# Tuning an antibody against ubiquitin-related modifier 1

Ubiquitin-related modifier 1 is a small protein with a ubiquitin-like fold. The site considered here combines a hydrophobic strand surface, neighboring loops and helices, and the C-terminal tail.

Target: MSDAAKGAAGPTIPITIEFTGGLELLFGNERKHKVSLPASMEDGNPTNIAYLLPYLVDNLMQDQRKEMFIMEDNVRPGILVLINDADWELEGEEKYELQAGDNIVFVSTLHGG

Starting antibody Fv: VH: DVQLQESGPSLVKPSQTLSLTCSVTGDSVRYDLWSWIRKFPGNRLEYMGYVIGAGVTYYNPSLKSRISITRDTSKNQYYLDLNSVTTEDTATYYCANLNKNYWGQGTLVTVSA VL: DIVLTQSPATLSVTPGNSVSLSCRASQSIGGLLHWYQQKSHESPRLLIKAASERVSGIPSRFSGSGSGTDFTLSINSVETEDFGMYFCQQSFQKLPTFGGGTKLEIK

Predicted starting complex, target first:
């Protein structure tokens, strides 16, 4: 049963987030996360990856070194973002509007340990 | 314990394809990021590229037209193919996983007529 | 590509003395700079990750500092087993790059 404690009620979209290449260490050492996001942002626009990034930091990230994932409101330049197995550069990058069932993968090289 | 072991020819003729295998034991090539790195005479290190478990690759732009990195999850191996080699490709080739700090022992490949 | 410039190219030191090795990045890389040692006939050995985090098992005489573009590896009281090549490596961009190396040799 979904948790309606996400603030204002409204339609949500379920998506899967994957972290690999060492990024999973920043997120509790868990590769795969299922999240439900609002279908629209507070400004009324459809929810996109630019909304997702701070959501991941605020709700899933357990490591305090945020710069290993986000810099200046976008992923660190060394992070590869895949939207359903396609490079996000082909899909509009952070402006990609999320769809129900999307699989978003973040890949980086980090020294784990 | 995890081991990475390079194998392949030590001598390749100019214009041929250099093909190397990395055999991985103790961890799975299905996950994480698996790399090839080479060290030239004179101690310069060059990152060549990687493959991630889904088969997605990233290549050093200087090599992009000549390089292919692939993997075989059933054999737990990943591979380097470098086409059209010249004497400038003479180097020690390492397979590595930088995130987990795994390095193979390296294999010297000489390109010579 | 981010160019990492290491200096000096060669550093001669008497065992027991301390040294500092420099790595300078062509643009800011935050703290995503790592230090390796490589001795003859060996694979690179990671010493310091994320600018200042000593890897488990690395002697405490090794330390790293810096952020942005300027990074330093310090070795207090150099021992004979410390001689060899030292490389920095950045993981800030998709293409990791290495510095040209500093050779640490006995004076």
């Amino acid at each position: 049963m979904s948790d309606a404690a996400k603030g204002a009620a409204g339609p949500t979209i379920p998506i899967t987030i994957e972290f690999t290449g060492g990024l999973e260490l920043l997120f509790g050492n868990e590769r795969k996360h299922k999240v439900s996001l609002p279908a629209s942002m507070e400004d009324g626009n459809p929810t996109n990856i630019a909304y997702l990034l701070p959501y991941l930091v605020d709700n899933l990230m357990q490591d305090q070194r945020k710069e290993m994932f986000i810099m200046e409101d976008n992923v660190r330049p060394g992070i590869l973002v895949l939207i359903n197995d396609a490079d996000w550069e082909l899909e509009g990058e952070e402006k990609y509007e999320l769809q129900a069932g999307d699989n978003i993968v973040f890949v980086s090289t980090l020294h784990g340990g | 314990d995890v081991q990475l072991q390079e194998s392949g020819p030590s001598l390749v003729k100019p214009s041929q394809t250099l093909s190397l295998t990395c055999s991985v034991t103790g961890d799975s090539v299905r996950y994480d990021l698996w790399s090839w790195i080479r060290k030239f005479p004179g101690n310069r290190l060059e990152y060549m590229g990687y493959v991630i478990g889904a088969g997605v690759t990233y290549y050093n732009p200087s090599l992009k037209s000549r390089i292919s990195i692939t993997r075989d999850t059933s054999k737990n191996q990943y591979y380097l193919d470098l086409n059209s080699v010249t004497t400038e490709d003479t180097a020690t080739y390492y397979c590595a996983n930088l995130n987990k700090n795994y390095w193979g022992q390296g294999t010297l490949v000489t390109v010579s007529a | 590509d981010i160019v990492l410039t290491q200096s000096p190219a060669t550093l001669s030191v008497t065992p027991g003395n301390s040294v500092s090795l420099s790595c300078r990045a062509s643009q800011s890389i935050g703290g995503l700079l790592h230090w390796y040692q490589q001795k003859s006939h060996e694979s690179p050995r990671l010493l310091i990750k994320a600018a200042s985090e000593r890897v488990s098992g690395i002697p405490s005489r090794f330390s790293g500092s810096g952020s942005g573009t300027d990074f330093t590896l310090s070795i207090n009281s150099v021992e004979t087993e410390d001689f060899g090549m030292y490389f920095c490596q950045q993981s800030f961009q998709k293409l990791p790059t290495f510095g040209g190396g500093t050779k640490l040799e006995i004076k």

Antibody residues are marked HC (heavy chain) or LC (light chain), and unmarked residues belong to the target. Numbering is sequential along each chain. All structures and binding effects here come from computation, not experiment. Each step modifies the best design so far, called the reference.

## Step 1: HC Asp32 to Thr, LC Lys49 to Leu, LC Lys94 to Phe

HC Asp32 grazes the Gly21 loop. LC Lys49 touches His111 and hydrogen-bonds to Gly112's backbone, while LC Lys94 rests on Gly78 and Leu80. Should these changes go into affinity maturation?

Prediction: No; they seem to undermine binding severely. No reliable pose emerges to explain why.

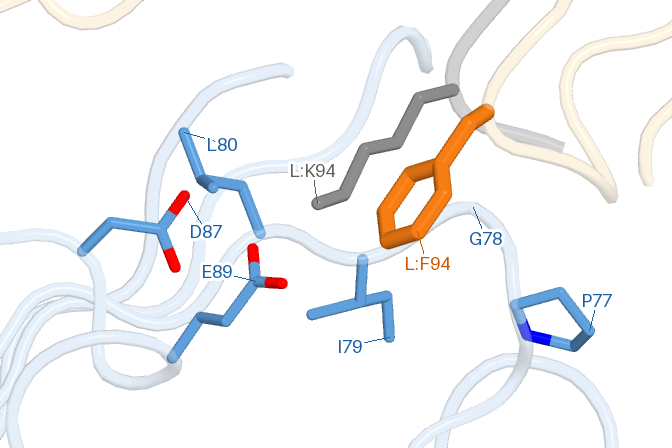
LC Lys94 to Phe near Gly78 and Leu80, with the old side chain gray, the new one orange and target residues blue. Only one of the repeated predictions is pictured each time, with dashes for its possible hydrogen bonds; only those that persist from model to model count as bonds in the text.

## Step 2: HC Tyr50 to Asp, HC Leu98 to Ile, LC Leu32 to Trp

HC Tyr50 brushes Leu80, HC Leu98 holds His111, and LC Leu32 lies against Met68 and Arg76. What is the expected outcome?

Prediction: Probably greatly diminished binding. The pose is uncertain, though tryptophan may be too bulky here.

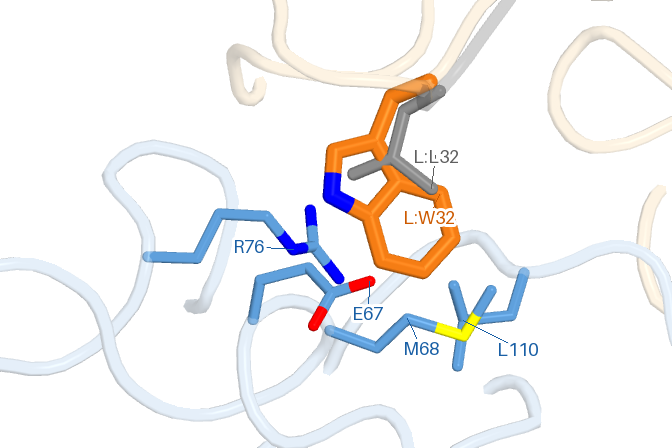
LC Leu32 to Trp, overlaid on the reference pose beside Met68 and Arg76.

## Step 3: HC Leu33 to Phe, LC Lys49 to Asn

Both positions meet the tail, HC Leu33 at Thr109 and LC Lys49 at His111 and Gly112. Is this pair likely to strengthen binding?

Prediction: No, it probably weakens it. The phenylalanine spans Val107 to Thr109 and the asparagine bonds to His111's backbone. Losing the Gly112 bond and LC Lys94's contact with Leu80 may offset those gains.

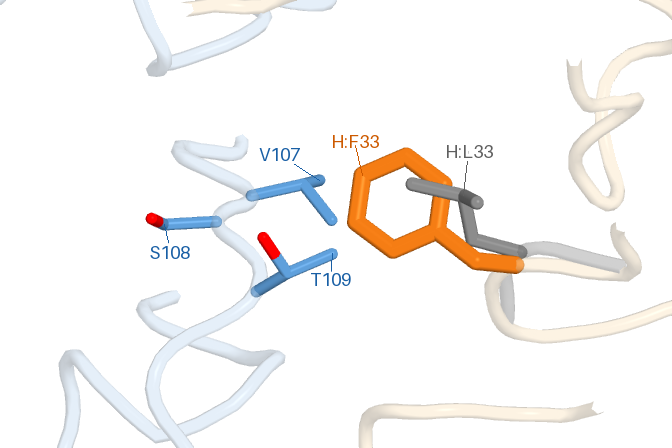
HC Leu33 to Phe beside Val107 and Thr109, with the old binder overlaid on the new pose.

## Step 4: LC Leu32 to Phe, LC Lys94 to Asp

LC Leu32 contacts Met68 and Arg76, and LC Lys94 covers Gly78 and Leu80. Do these changes belong in the next round?

Prediction: No; binding seems far weaker. Without a dependable pose, crowding by the ring or repulsion between aspartate and nearby Asp87 is only a guess.

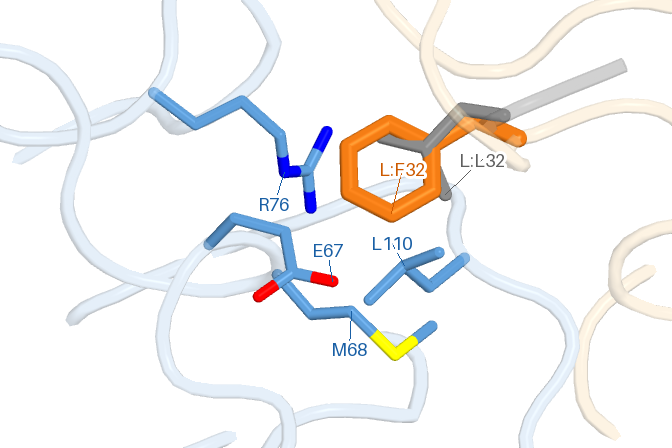
LC Leu32 to Phe beside Met68 and Arg76.

## Step 5: HC Tyr31 to Ile, HC Ile52 to Leu, LC Lys94 to Arg

HC Tyr31 touches Arg31, HC Ile52 meets Val107, and LC Lys94 lies over Gly78 and Leu80. What should we expect?

Prediction: Probably unchanged binding, so the reference stays. The arginine forms a salt bridge with Asp87 and the leucine adds Leu82, perhaps balancing lost packing on Arg31, Gly78, Leu80 and Thr109.

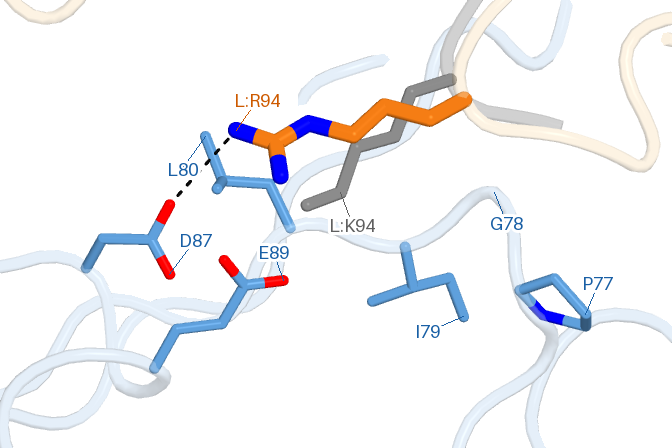
LC Lys94 to Arg near Leu80 and Asp87.

## Step 6: HC Val56 to Ser, LC Leu32 to Asn

HC Val56 sits against Leu82, and LC Leu32 against Met68 and Arg76. Are polar replacements likely to strengthen binding?

Prediction: No, they probably weaken it. The asparagine keeps both neighbors and hydrogen-bonds to Arg76, but the serine leaves Leu82, and LC Lys94 loses its packing. Reduced hydrophobic contact may be the cost.

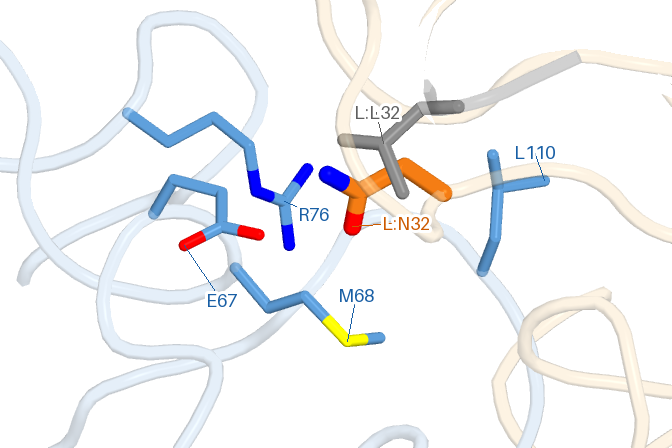
LC Leu32 to Asn beside Met68 and Arg76.

## Step 7: HC Leu98 to Thr, LC Lys94 to Trp

HC Leu98 meets His111 through packing and a backbone hydrogen bond, while LC Lys94 contacts Gly78 and Leu80. Should this pair go forward?

Prediction: Optional; binding seems unaffected, and the reference stays. The threonine keeps only the backbone bond, and the tryptophan merely skims the target. New contacts from HC Tyr58 to Leu80 and Asp87 may compensate.

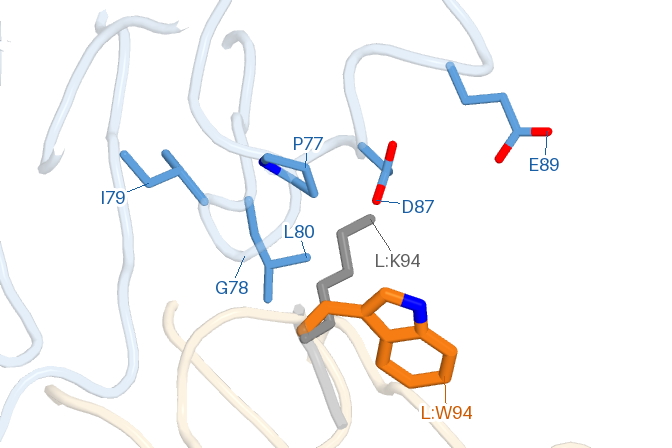
LC Lys94 to Trp near Pro77, Gly78 and Leu80.

## Step 8: HC Ile52 to Thr, HC Asn99 to Gln, LC Leu32 to Val

HC Ile52 touches Val107, HC Asn99 hydrogen-bonds to the Gly21 and Leu110 backbones, and LC Leu32 spans Met68 and Arg76. How is binding expected to respond?

Prediction: It probably diminishes. The glutamine trades those bonds for one to Ser108's backbone, the threonine loses Val107, and the valine loses Met68. Any of these could contribute.

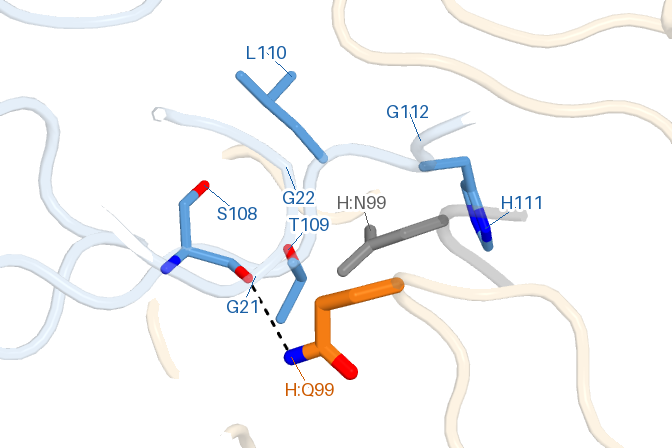
HC Asn99 to Gln among Gly21, Ser108 and Leu110.

## Step 9: HC Val56 to Leu, LC Leu32 to Met, LC Phe92 to Lys

HC Val56 meets Leu82, LC Leu32 meets Met68 and Arg76, and LC Phe92 nestles against Met71, Arg76 and Pro77. Is stronger binding likely?

Prediction: No, it is probably much weaker. No trustworthy pose results, but lysine beside Arg76 could replace aromatic packing with charge repulsion.

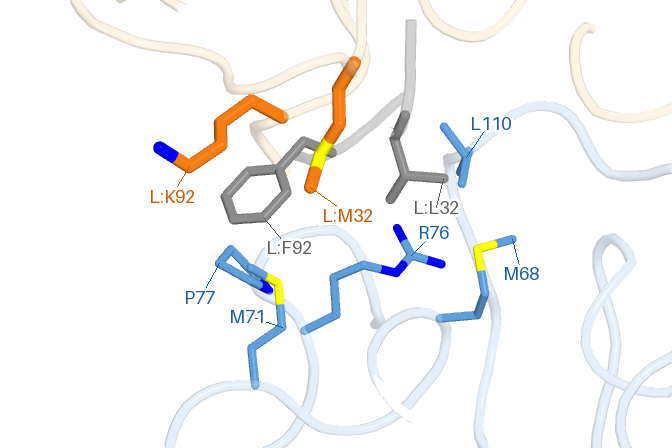
LC Phe92 to Lys and LC Leu32 to Met around Met68, Met71 and Arg76.

## Step 10: HC Asp32 to Phe, HC Ile52 to Thr, HC Leu98 to Tyr

HC Asp32 skims the Gly21 loop, HC Ile52 contacts Val107, and HC Leu98 contacts His111. Should these changes enter affinity maturation?

Prediction: No; they seem to undermine binding badly. The two rings may lack room, though the pose is too uncertain to tell.

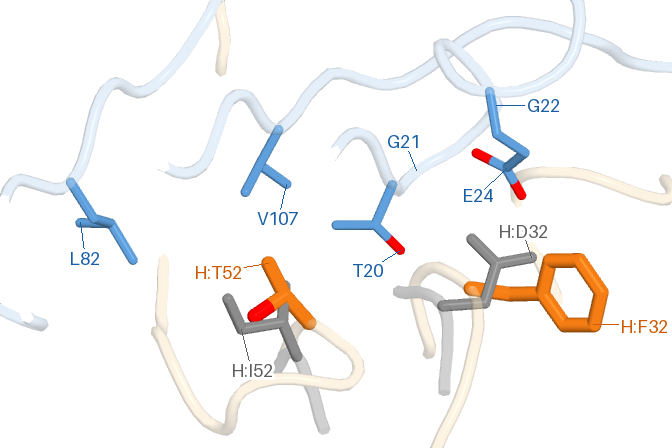
HC Asp32 to Phe and HC Ile52 to Thr, overlaid on the reference pose near Gly21 and Val107.

## Step 11: HC Ala54 to Pro, HC Asn101 to Asp

Neither original residue touches the target consistently. What is the expected outcome?

Prediction: Probably improved binding, and this becomes the reference. The proline, in CDR-H2, settles against Leu82 and Asp85, while the aspartate makes no steady contact and LC Lys49 loses its Gly112 bond. Added packing or a stiffer loop may help, but neither change is tested alone.

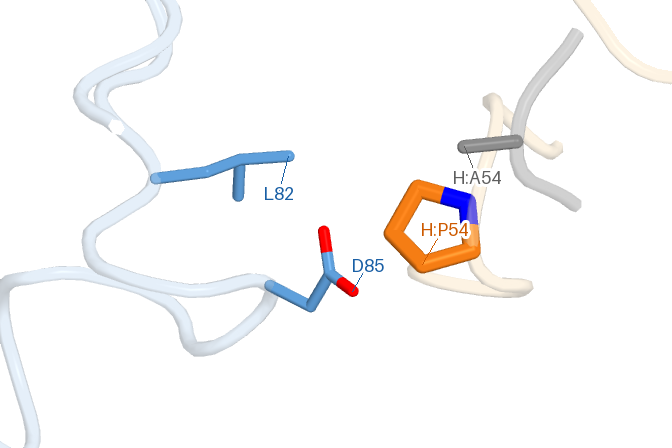
HC Ala54 to Pro beside Leu82 and Asp85.

## Step 12: HC Leu98 to Thr, LC Leu32 to Asp, LC Phe92 to Leu

HC Leu98 now only grazes His111. LC Leu32 and LC Phe92 flank Arg76, reaching Met68 and Met71 respectively. Is this set likely to strengthen binding?

Prediction: No, it probably weakens it. The aspartate forms a salt bridge with Arg76, but both methionine contacts disappear, and HC Lys100 approaches the like-charged Arg31. The bridge apparently cannot cover these costs.

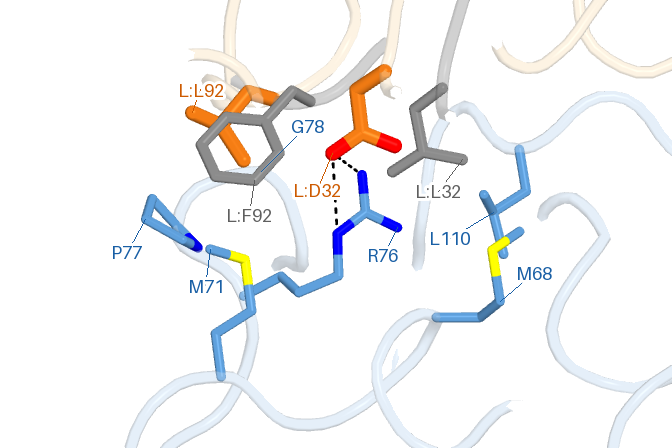
LC Phe92 to Leu and LC Leu32 to Asp around Met68, Met71 and Arg76.

## Step 13: LC Leu32 to Arg, LC Ser91 to Leu

LC Leu32 rests on Met68 and Arg76, while LC Ser91 hydrogen-bonds with Arg76 and Thr109. Should this pair advance?

Prediction: No; binding seems to fall sharply. No reliable pose emerges, though repulsion from Arg76 and crowding near Thr109 are plausible.

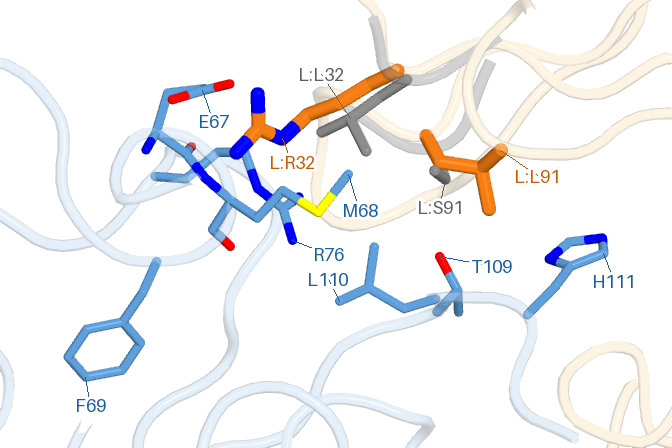
LC Leu32 to Arg and LC Ser91 to Leu, overlaid on the reference pose near Arg76 and Thr109.

## Step 14: HC Val29 to Ile, HC Tyr31 to Ile, LC Gly31 to Leu

None of these residues has a lasting target contact in the current reference. What should we expect?

Prediction: Probably improved binding, and all three changes carry forward. HC Ile31 brushes Arg31, LC Leu31 brushes Arg65, and HC Ile29 has no steady partner. Such faint contacts do not explain the gain.

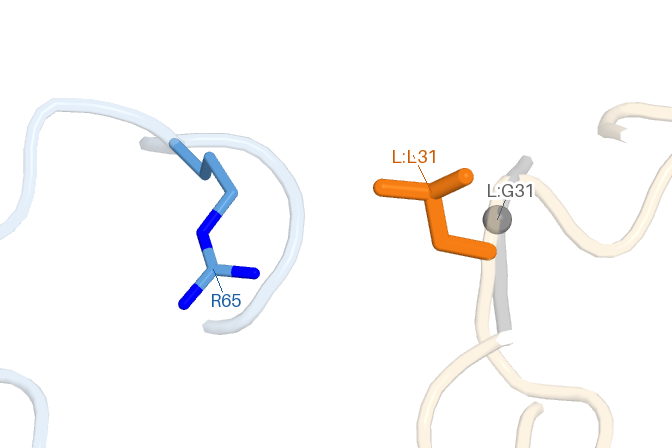
LC Gly31 to Leu near Arg65.

## Step 15: HC Tyr50 to Val, LC Phe92 to Asn

HC Tyr50 lightly touches Leu80, and LC Phe92 covers Met71, Arg76 and Pro77. Is replacing both rings likely to strengthen binding?

Prediction: No, it probably weakens it. The asparagine retains only a backbone bond to Gly78, the valine has no steady contact, and HC Val56 loses Leu82. Lost packing is the likely reason.

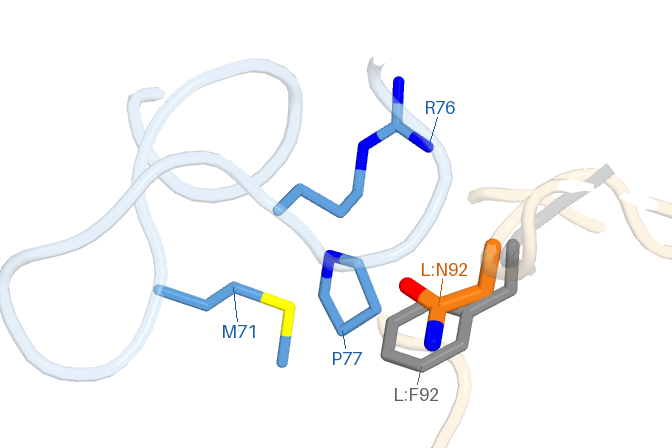
LC Phe92 to Asn beside Met71, Arg76 and Pro77.

## Step 16: HC Arg30 to Thr, LC Gly30 to Val, LC Pro96 to Leu

All three original residues lack steady target contacts. Should these changes go into affinity maturation?

Prediction: Yes; they seem to boost binding, and they join the reference. LC Val30 meets Glu67, and LC Leu96 grazes Thr109. Elsewhere, HC Tyr50 settles onto Leu80 and HC Asn99 swaps a Gly112 bond for one to His111, although LC Tyr36 loses its His111 bond. The benefit may come from an overall adjustment in fit.

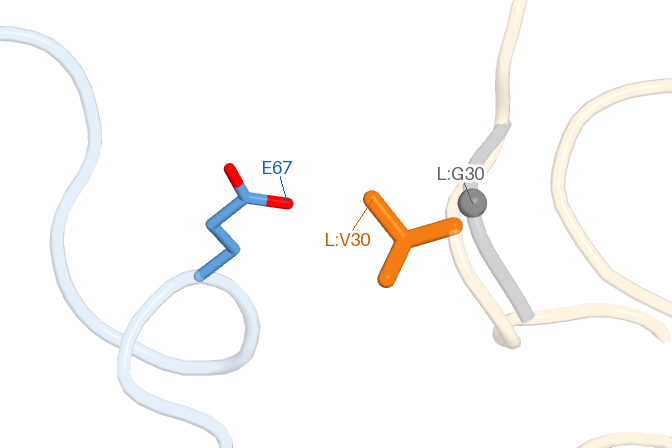
LC Gly30 to Val beside Glu67.

## Step 17: HC Ile31 to Asn, LC Glu53 to Leu

HC Ile31 now lies against Leu82 and Val105, and LC Glu53 forms a salt bridge with Arg65. What is the expected outcome?

Prediction: Probably diminished binding. Neither replacement holds a contact. LC Leu31 gains packing on Arg65, but that seems insufficient to replace a charge pair and a hydrophobic contact.

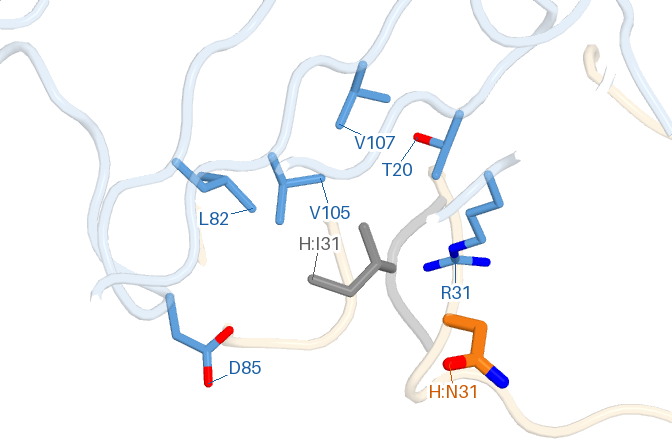
HC Ile31 to Asn near Leu82 and Val105.

## Step 18: LC Glu53 to Thr, LC Phe92 to Leu, LC Leu96 to Lys

LC Glu53 pairs with Arg65, LC Phe92 covers Met71, Arg76 and Pro77, and LC Leu96 skims Thr109. Is stronger binding likely?

Prediction: No, it is probably weaker. The lysine presses against Thr109, but the salt bridge and the Pro77 contact vanish, which may account for the decline.

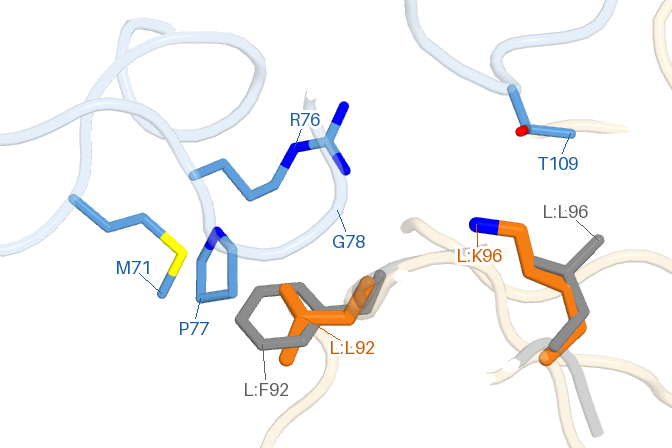
LC Phe92 to Leu and LC Leu96 to Lys near Arg76, Pro77 and Thr109.

## What this target wants from a binder

The best design combines steps 11, 14 and 16, and is predicted to bind far better than the start.

Final design: VH: DVQLQESGPSLVKPSQTLSLTCSVTGDSITIDLWSWIRKFPGNRLEYMGYVIGPGVTYYNPSLKSRISITRDTSKNQYYLDLNSVTTEDTATYYCANLNKDYWGQGTLVTVSA VL: DIVLTQSPATLSVTPGNSVSLSCRASQSIVLLLHWYQQKSHESPRLLIKAASERVSGIPSRFSGSGSGTDFTLSINSVETEDFGMYFCQQSFQKLLTFGGGTKLEIK

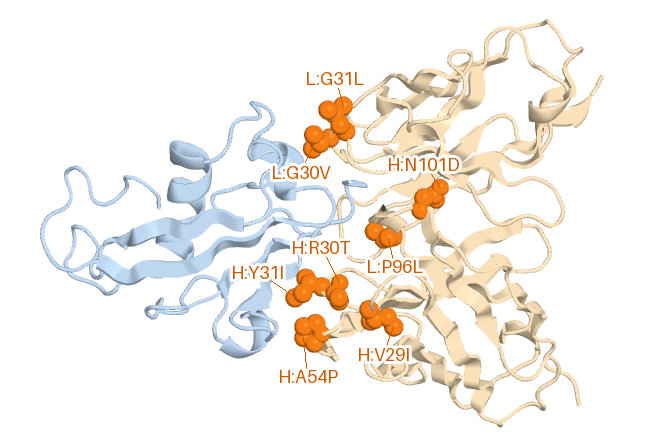
The final complex, with the target pale blue, the binder pale orange and side chains that differ from the start as orange spheres.

The predictions favor hydrophobic side chains over the strand surface of Leu80, Leu82, Val105 and Val107. HC Ile31, HC Leu33, HC Tyr50, HC Ile52 and HC Val56 supply them, with HC Pro54 alongside at Asp85. At the tail, the favored design uses compact polar residues, HC Asn99 and LC Ser91, to hydrogen-bond to the target's backbone, while LC His34, LC Leu46 and LC Lys49 surround His111.

Around Arg76, the predictions favor a medium aliphatic residue, LC Leu32, and an aromatic one, LC Phe92. They also favor the acidic LC Glu53 opposite Arg65. Every variant replacing one of these three fares worse, though always alongside other changes. LC Lys94 appears more tolerant, with arginine or tryptophan present in neutral variants.

Overall, the predicted gains come from sets of changes at positions with no steady contact, mostly introducing aliphatic side chains around an intact core. The predictions discourage adding bulk within that core or trading its packing for a new polar contact.